Engineer: The target is the archaeal UPF0251 protein B6U71_00855: MRGYGRGRGRKRGPRWISYVPPVSSYAPMGMPYTKSIILTYSELEALRLVDVEGLTQEEAATRMGVSRKTLWNDLKSGRKKIVEALLHGWNIEIRGGENYYLRQE
The starting minibinder is: SIEYEVRGLRFLAVAIVNSATNFVNAVLNGDDDPGDEDEDEEIVAELAPKAPEILAPARRRAESILEEAERRAQ

The predicted pose of the binder on its target:
Amino acid sequence: MRGYGRGRGRKRGPRWISYVPPVSSYAPMGMPYTKSIILTYSELEALRLVDVEGLTQEEAATRMGVSRKTLWNDLKSGRKKIVEALLHGWNIEIRGGENYYLRQE
Amino acid sequence: SIEYEVRGLRFLAVAIVNSATNFVNAVLNGDDDPGDEDEDEEIVAELAPKAPEILAPARRRAESILEEAERRAQ
């Protein structure tokens, strides 16, 4: 518990995530690629909770222990990266950020 | 482990299709995204002309990933 709401964006708590993929690179099938786009674990978790599991953004934010705005930023960033990789034929690489806790769901 | 790798491949396949679908829906329908800033508009402007063309490649990549997951599961 932070004790009081001084969330001026300077410091945020770690995100709770339930999944860290064992495979960190997903190349386009049958194509060479020129670039890898990097999804963080937080972005992947936001995508998983909302786009795969179908939770609302509020439910996902609660699960991850973050504000709804933080969840939305991760979700938006992750969706953008997926679409960019699709449009440009880029490899999708999963690489962990810092500030997360792993939790079994 | 093989089971964990297969799970990861399956999640990614579903995520690719669903995330691309949700992006297309947001672009075409103007979905309620609270933090719509100038960055969002740049992404939409770059990708909007190609939004309908994203889903077929997304499904093909997902199918390839699922086939790889099945091969590993054998």

Analyst: All the structures and outcomes discussed here are computed predictions, and none comes from an experiment.

Engineer: What does N22E do in the binder's first helix?

Analyst: It is expected to reduce affinity sharply. In the starting design, Asn22 hydrogen-bonds to the target's Asp51. Glutamate cannot normally donate that bond and would bring a negative charge up to another, which probably explains why the candidate has no reliably predicted pose. Asn22 stays.

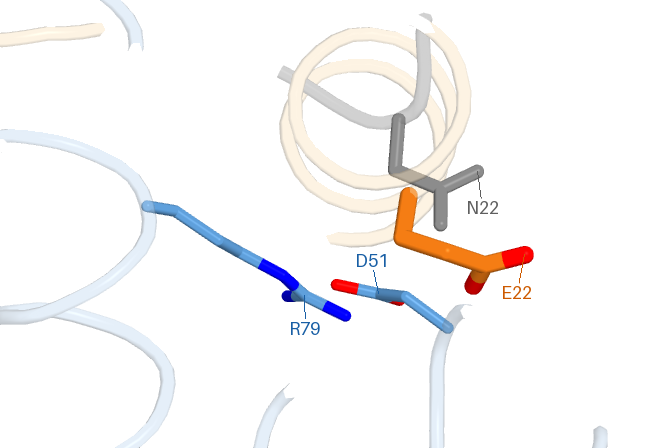
N22E is shown with target Asp51 and Arg79, the old side chain in gray, the new one in orange and the target's residues in blue. These views use one predicted model apiece and draw its polar contacts as dashes; some don't hold up in repeat predictions, and the text doesn't count them.

Engineer: And F23L, one position along?

Analyst: That candidate ranks far lower than the start. Phe23 rests against target Val83, whereas with leucine the binder cannot be placed with confidence. Both side chains are hydrophobic, so the ring's size or flat shape may be what matters. Phe23 is kept.

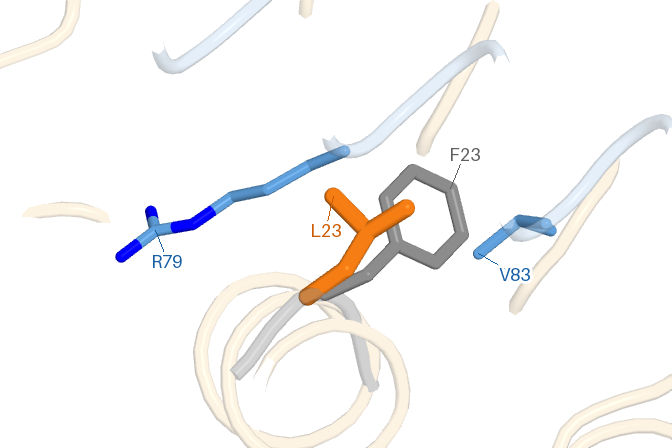
F23L is shown with target Arg79 and Val83.

Engineer: How does A15L fare, in the same helix?

Analyst: Computed binding goes up, making this the running best. Ala15 only grazes target Val52, while leucine reaches the target's Leu47, Val52 and Ile82. Filling that hydrophobic patch seems to outweigh the loss of a hydrogen bond between the backbone of binder Gly8 and target Tyr19.

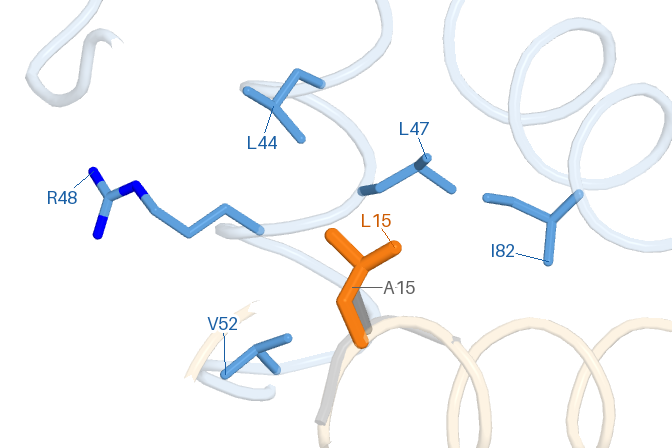
A15L is shown among target Leu44, Leu47, Arg48, Val52 and Ile82.

Engineer: With Leu15 in place, what about D36I in the binder's loop?

Analyst: It ranks about the same and is not carried forward. Asp36 has no lasting contact with the target, and isoleucine merely brushes target Trp72, probably burying too little surface to matter.

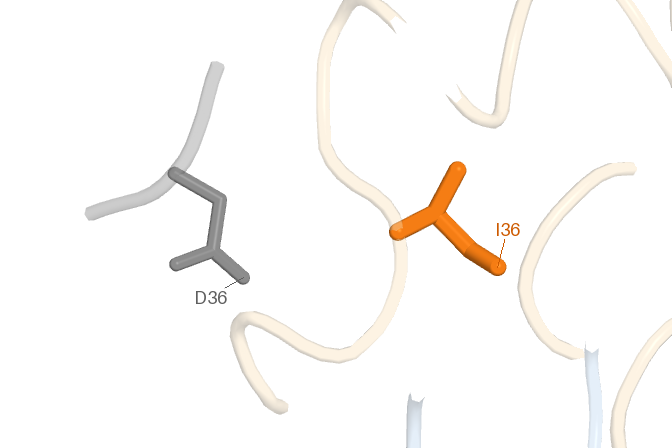
D36I is shown with the old binder laid onto the new pose and no target residue near enough to draw.

Engineer: What happens with D32S, also in the loop?

Analyst: Computed binding holds level, so Asp32 stays. The aspartate lies against target Trp72, while serine finds no steady partner. Binder Arg61 also loses its contact with target Ile92. Neither contact appears essential.

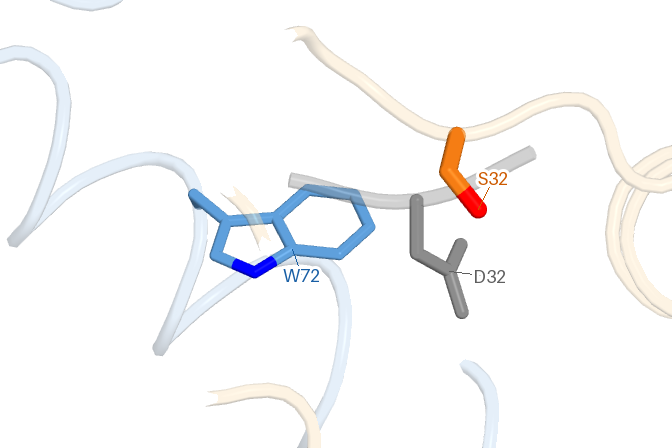
D32S is shown with target Trp72.

Engineer: And D33G next door?

Analyst: It is expected to leave affinity about unchanged and is set aside. Asp33 packs against target Trp72, whereas glycine only skims that ring and target Gln57. Binder Pro34 now meets Trp72, which may compensate.

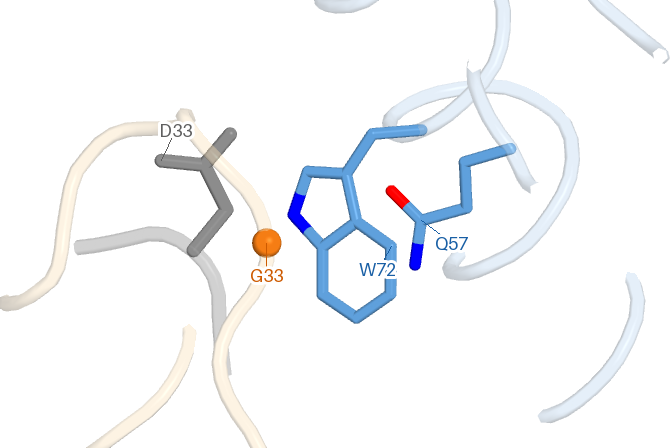
D33G is shown with target Gln57 and Trp72.

Engineer: What about D33Y at the same position?

Analyst: This candidate ranks alongside the running best, which stands. Tyrosine contacts target Trp72, as aspartate does. Aromatic rings can pack well together, but the similar results for aspartate, glycine and tyrosine suggest that this position has little preference.

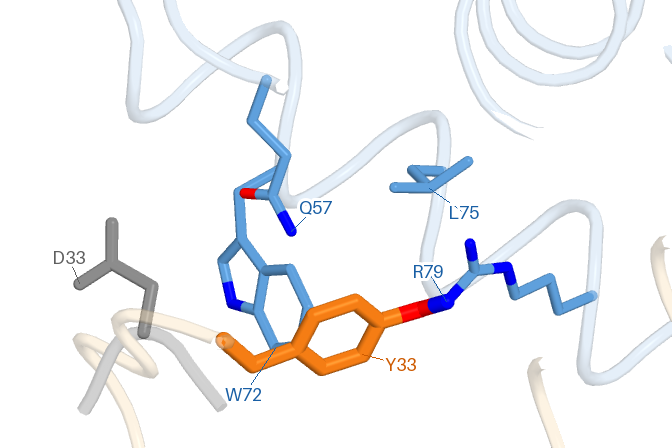
D33Y is shown with target Gln57, Trp72, Leu75 and Arg79, the old binder laid onto the new pose.

Engineer: How does D36K compare?

Analyst: Computed binding is essentially unmoved, and Asp36 remains. Where aspartate has no stable partner, lysine makes glancing contact with target Trp72. Negative, hydrophobic and positive side chains all fare alike here, as one might expect at the fringe of an interface.

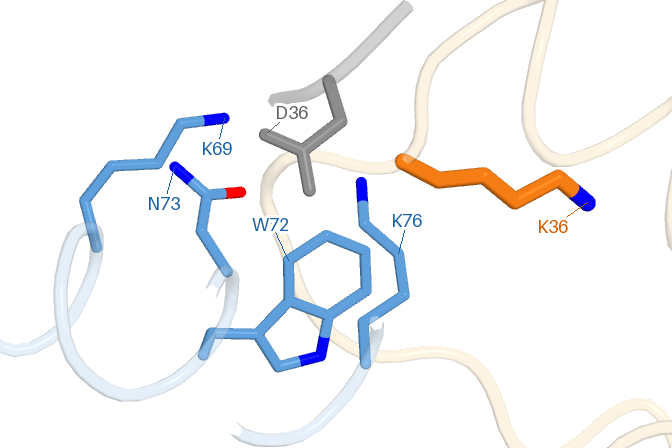
D36K is shown with target Lys69, Trp72, Asn73 and Lys76.

Engineer: Back in the first helix, what does S19K do?

Analyst: Computed binding goes down steeply, so Ser19 is retained. Serine hydrogen-bonds to target Asp51 and sits against target Ile82. With lysine, no dependable bound arrangement emerges. Although lysine could in principle pair with aspartate, its long chain probably does not fit the space that serine occupies.

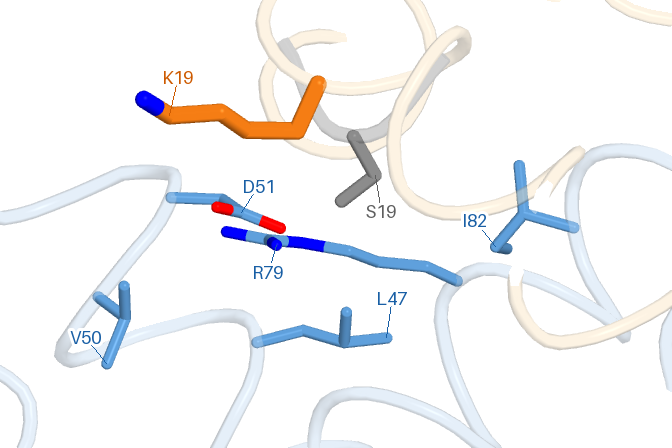
S19K is laid onto the earlier design's pose, with target Leu47, Val50, Asp51, Arg79 and Ile82.

Engineer: What comes of P34G in the loop?

Analyst: The ranking hardly changes, and the edit is dropped. Neither proline nor glycine keeps in contact with the target. Glycine allows much more backbone freedom, but that seems to matter little here.

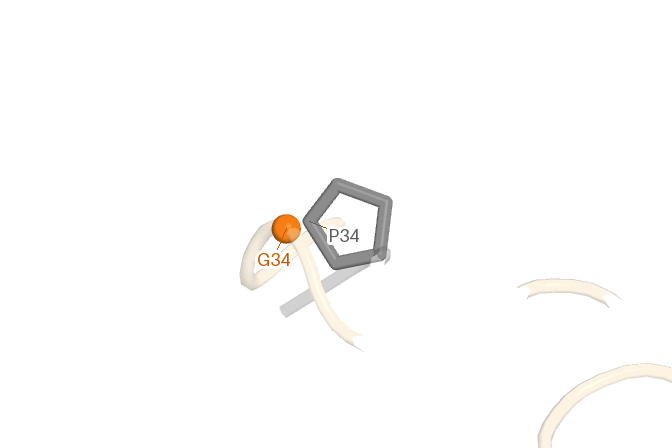
P34G is shown with no target residue close enough to draw.

Engineer: And L47Y, in the binder's second helix?

Analyst: It is expected to enhance affinity greatly and joins A15L in the running best. Binder Leu47 makes only faint contact with target Val83 and Leu87. Tyrosine lies along the target helix against Lys80, Val83, Glu84 and Leu87, and hydrogen-bonds to Glu84. A ring tipped with a hydroxyl plausibly suits this border between hydrophobic and charged surface.

Elsewhere, binder Asp33 and Glu39 gain salt bridges to target Arg68 and Lys76, respectively, while binder Ile43 leaves target Lys80. The benefit may therefore not be entirely local.

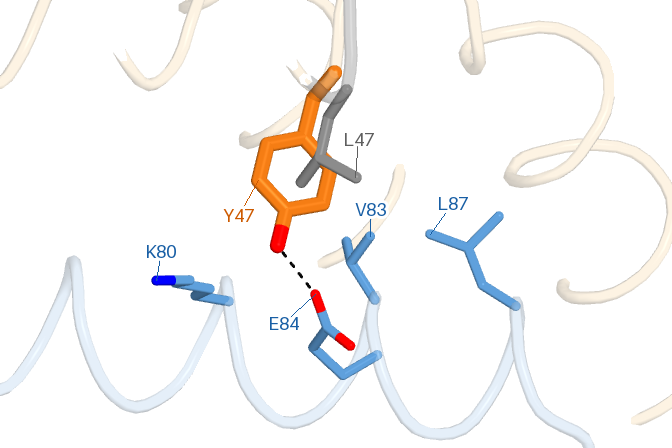
L47Y is shown with target Lys80, Val83, Glu84 and Leu87, the old binder laid onto the new pose.

Engineer: What does P57L/R61F do, further along that helix?

Analyst: The pair ranks higher and is carried forward. Pro57 scarcely reaches target Leu86, while leucine settles against both Leu86 and Leu87. Arg61 contacts target Pro28 and Leu86 and hydrogen-bonds to the backbone of target Trp90. Phenylalanine gives up that bond but keeps the packing and extends it to target Tyr26 and Ala27.

Binder Asn22 and Glu53 also gain contacts with target Arg79 and Leu87, respectively, while binder Ile16 and Ala58 lose theirs with target Ile92 and Leu86. Broader hydrophobic coverage may help, as may removing a proline from a helix, but neither edit can be credited alone.

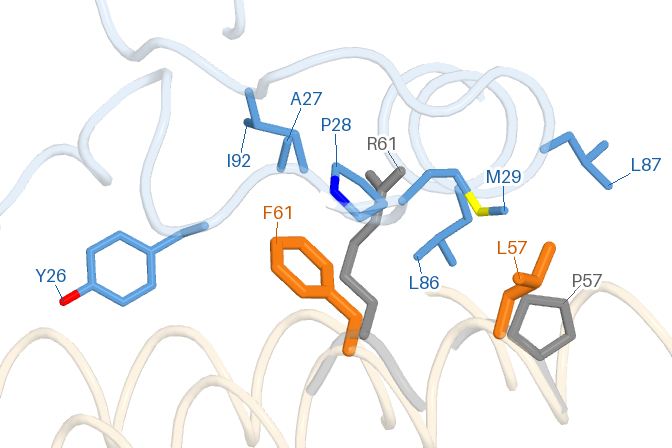
P57L/R61F is shown with target Tyr26, Ala27, Pro28, Met29, Leu86, Leu87 and Ile92.

Engineer: How about Y4N, near the start of the first helix?

Analyst: Predicted affinity stays about where it is, and Tyr4 is kept. The tyrosine leans on target Ser18, while asparagine just grazes target Pro22. The ring's contact apparently contributes little.

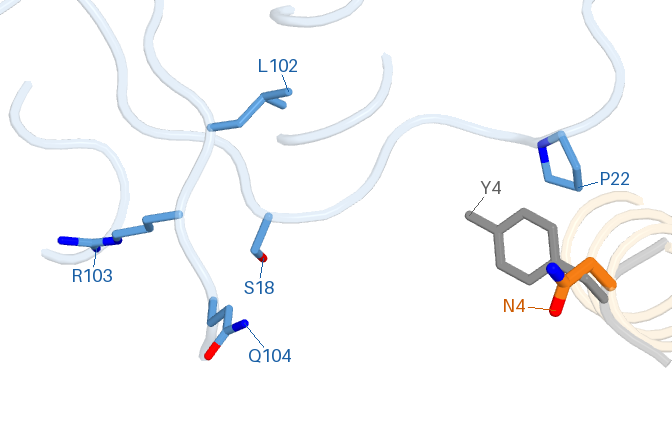
Y4N is shown with target Ser18, Pro22, Leu102, Arg103 and Gln104.

Engineer: And G8W, a helical turn along?

Analyst: It ranks level with the running best and is not adopted. Gly8 hardly meets target Tyr19, whereas tryptophan spreads across the target's Ile17, Tyr19, Pro21, Pro22, Leu44 and Ile94. Binder Asp33 also gains a salt bridge to target Lys76. The contacts do not explain why so much added packing brings no gain.

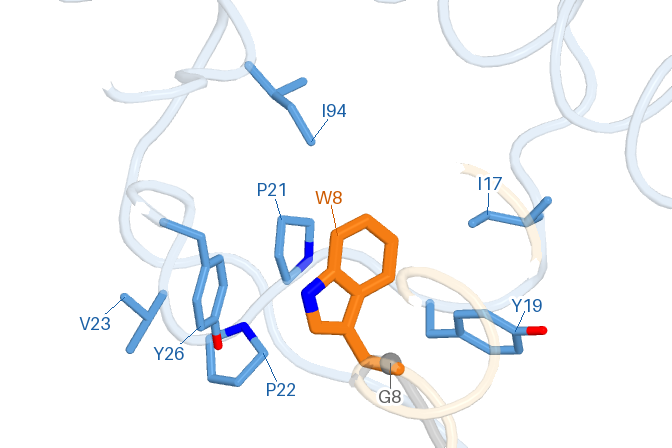
G8W is shown with target Ile17, Tyr19, Pro21, Pro22, Val23, Tyr26 and Ile94.

Engineer: What does Y4T give?

Analyst: Computed binding is much the same, so the running best stands. Threonine loses the tyrosine's contact with target Ser18 and forms no lasting replacement. Together with Y4N, this suggests that the interface does not depend on Tyr4.

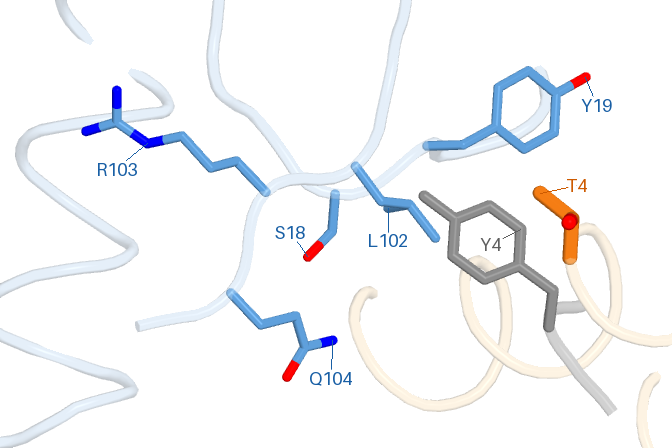
Y4T is shown with target Ser18, Tyr19, Leu102, Arg103 and Gln104.

Engineer: How does I16W/A20Y fare, in the middle of the first helix?

Analyst: It ranks far lower, and neither edit is kept. Ile16 rests on target Leu86, and Ala20 lightly touches target Val83 and Leu86. With both enlarged, the prediction settles on no trustworthy pose. The rings may crowd the target helix or the binder's own core, though either edit, or both, could be responsible.

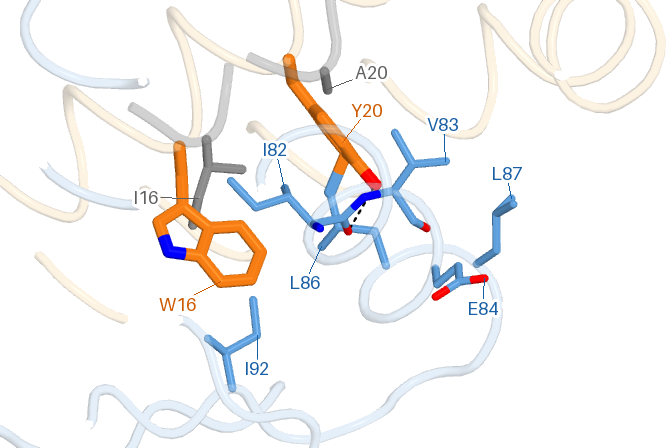
I16W/A20Y is shown with target Ile82, Val83, Glu84, Leu86, Leu87 and Ile92.

Engineer: What about N22R/A58F, with an edit in each helix?

Analyst: That pair is expected to reduce affinity greatly and is left out. Asn22 hydrogen-bonds to target Asp51 and packs against it and target Arg79. Arginine forms a salt bridge with Asp51 and still contacts Arg79, but now puts like charges close together. In the second helix, phenylalanine presses against target Leu86, which Ala58 only brushes. Repulsion at position 22 or crowding at 58 could explain the drop, but this candidate cannot separate them.

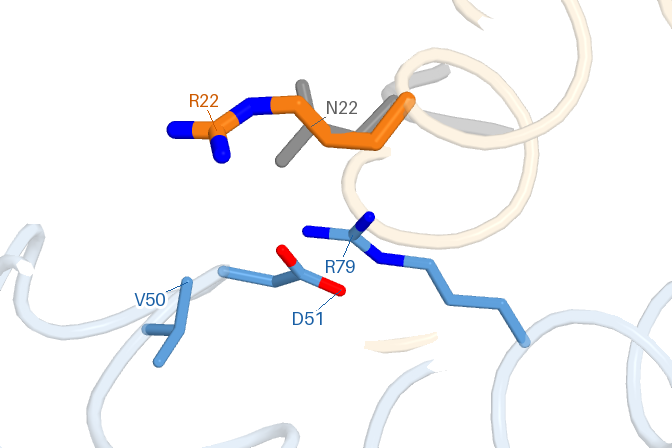
N22R is shown with target Val50, Asp51 and Arg79.

Engineer: Which design is best overall?

Analyst: The one carrying A15L/L47Y/P57L/R61F. It ranks far higher than the start, and its interface is predicted with confidence. Its sequence is: SIEYEVRGLRFLAVLIVNSATNFVNAVLNGDDDPGDEDEDEEIVAEYAPKAPEILALARRFAESILEEAERRAQ

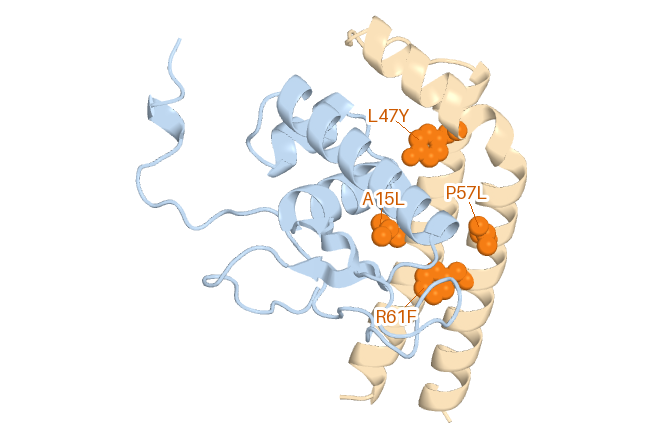
The whole final complex is shown with the target in pale blue, the binder in pale orange and the side chains that differ from the start as orange spheres.

Engineer: What does this target want from a binder?

Analyst: The predictions favor hydrophobic packing around a closely fitted polar contact. At target Asp51, they favor compact, neutral hydrogen-bond donors: binder Ser19 and Asn22, with Asn18 bonding to the aspartate's backbone. Nearby, binder position 15 does better with leucine than alanine, reaching target Leu47, Val52 and Ile82.

Along the target helix, the predictions favor aromatic rings at binder positions 23 and 47. Phenylalanine covers target Arg79, Lys80 and Val83, and tyrosine adds packing and a hydrogen bond to target Glu84. Binder Leu57 and Phe61 are favored as a pair, covering target Leu86, Leu87 and the loop from Tyr26 to Pro28.

The predictions argue against lysine at binder position 19, glutamate at 22 and leucine at 23, and against the combinations I16W/A20Y and N22R/A58F. The edits at binder positions 4 and 8 and in the loop make little difference, even when they add contacts. The favored binder fills out the hydrophobic patches on the target's helices and keeps long, charged side chains away from target Asp51.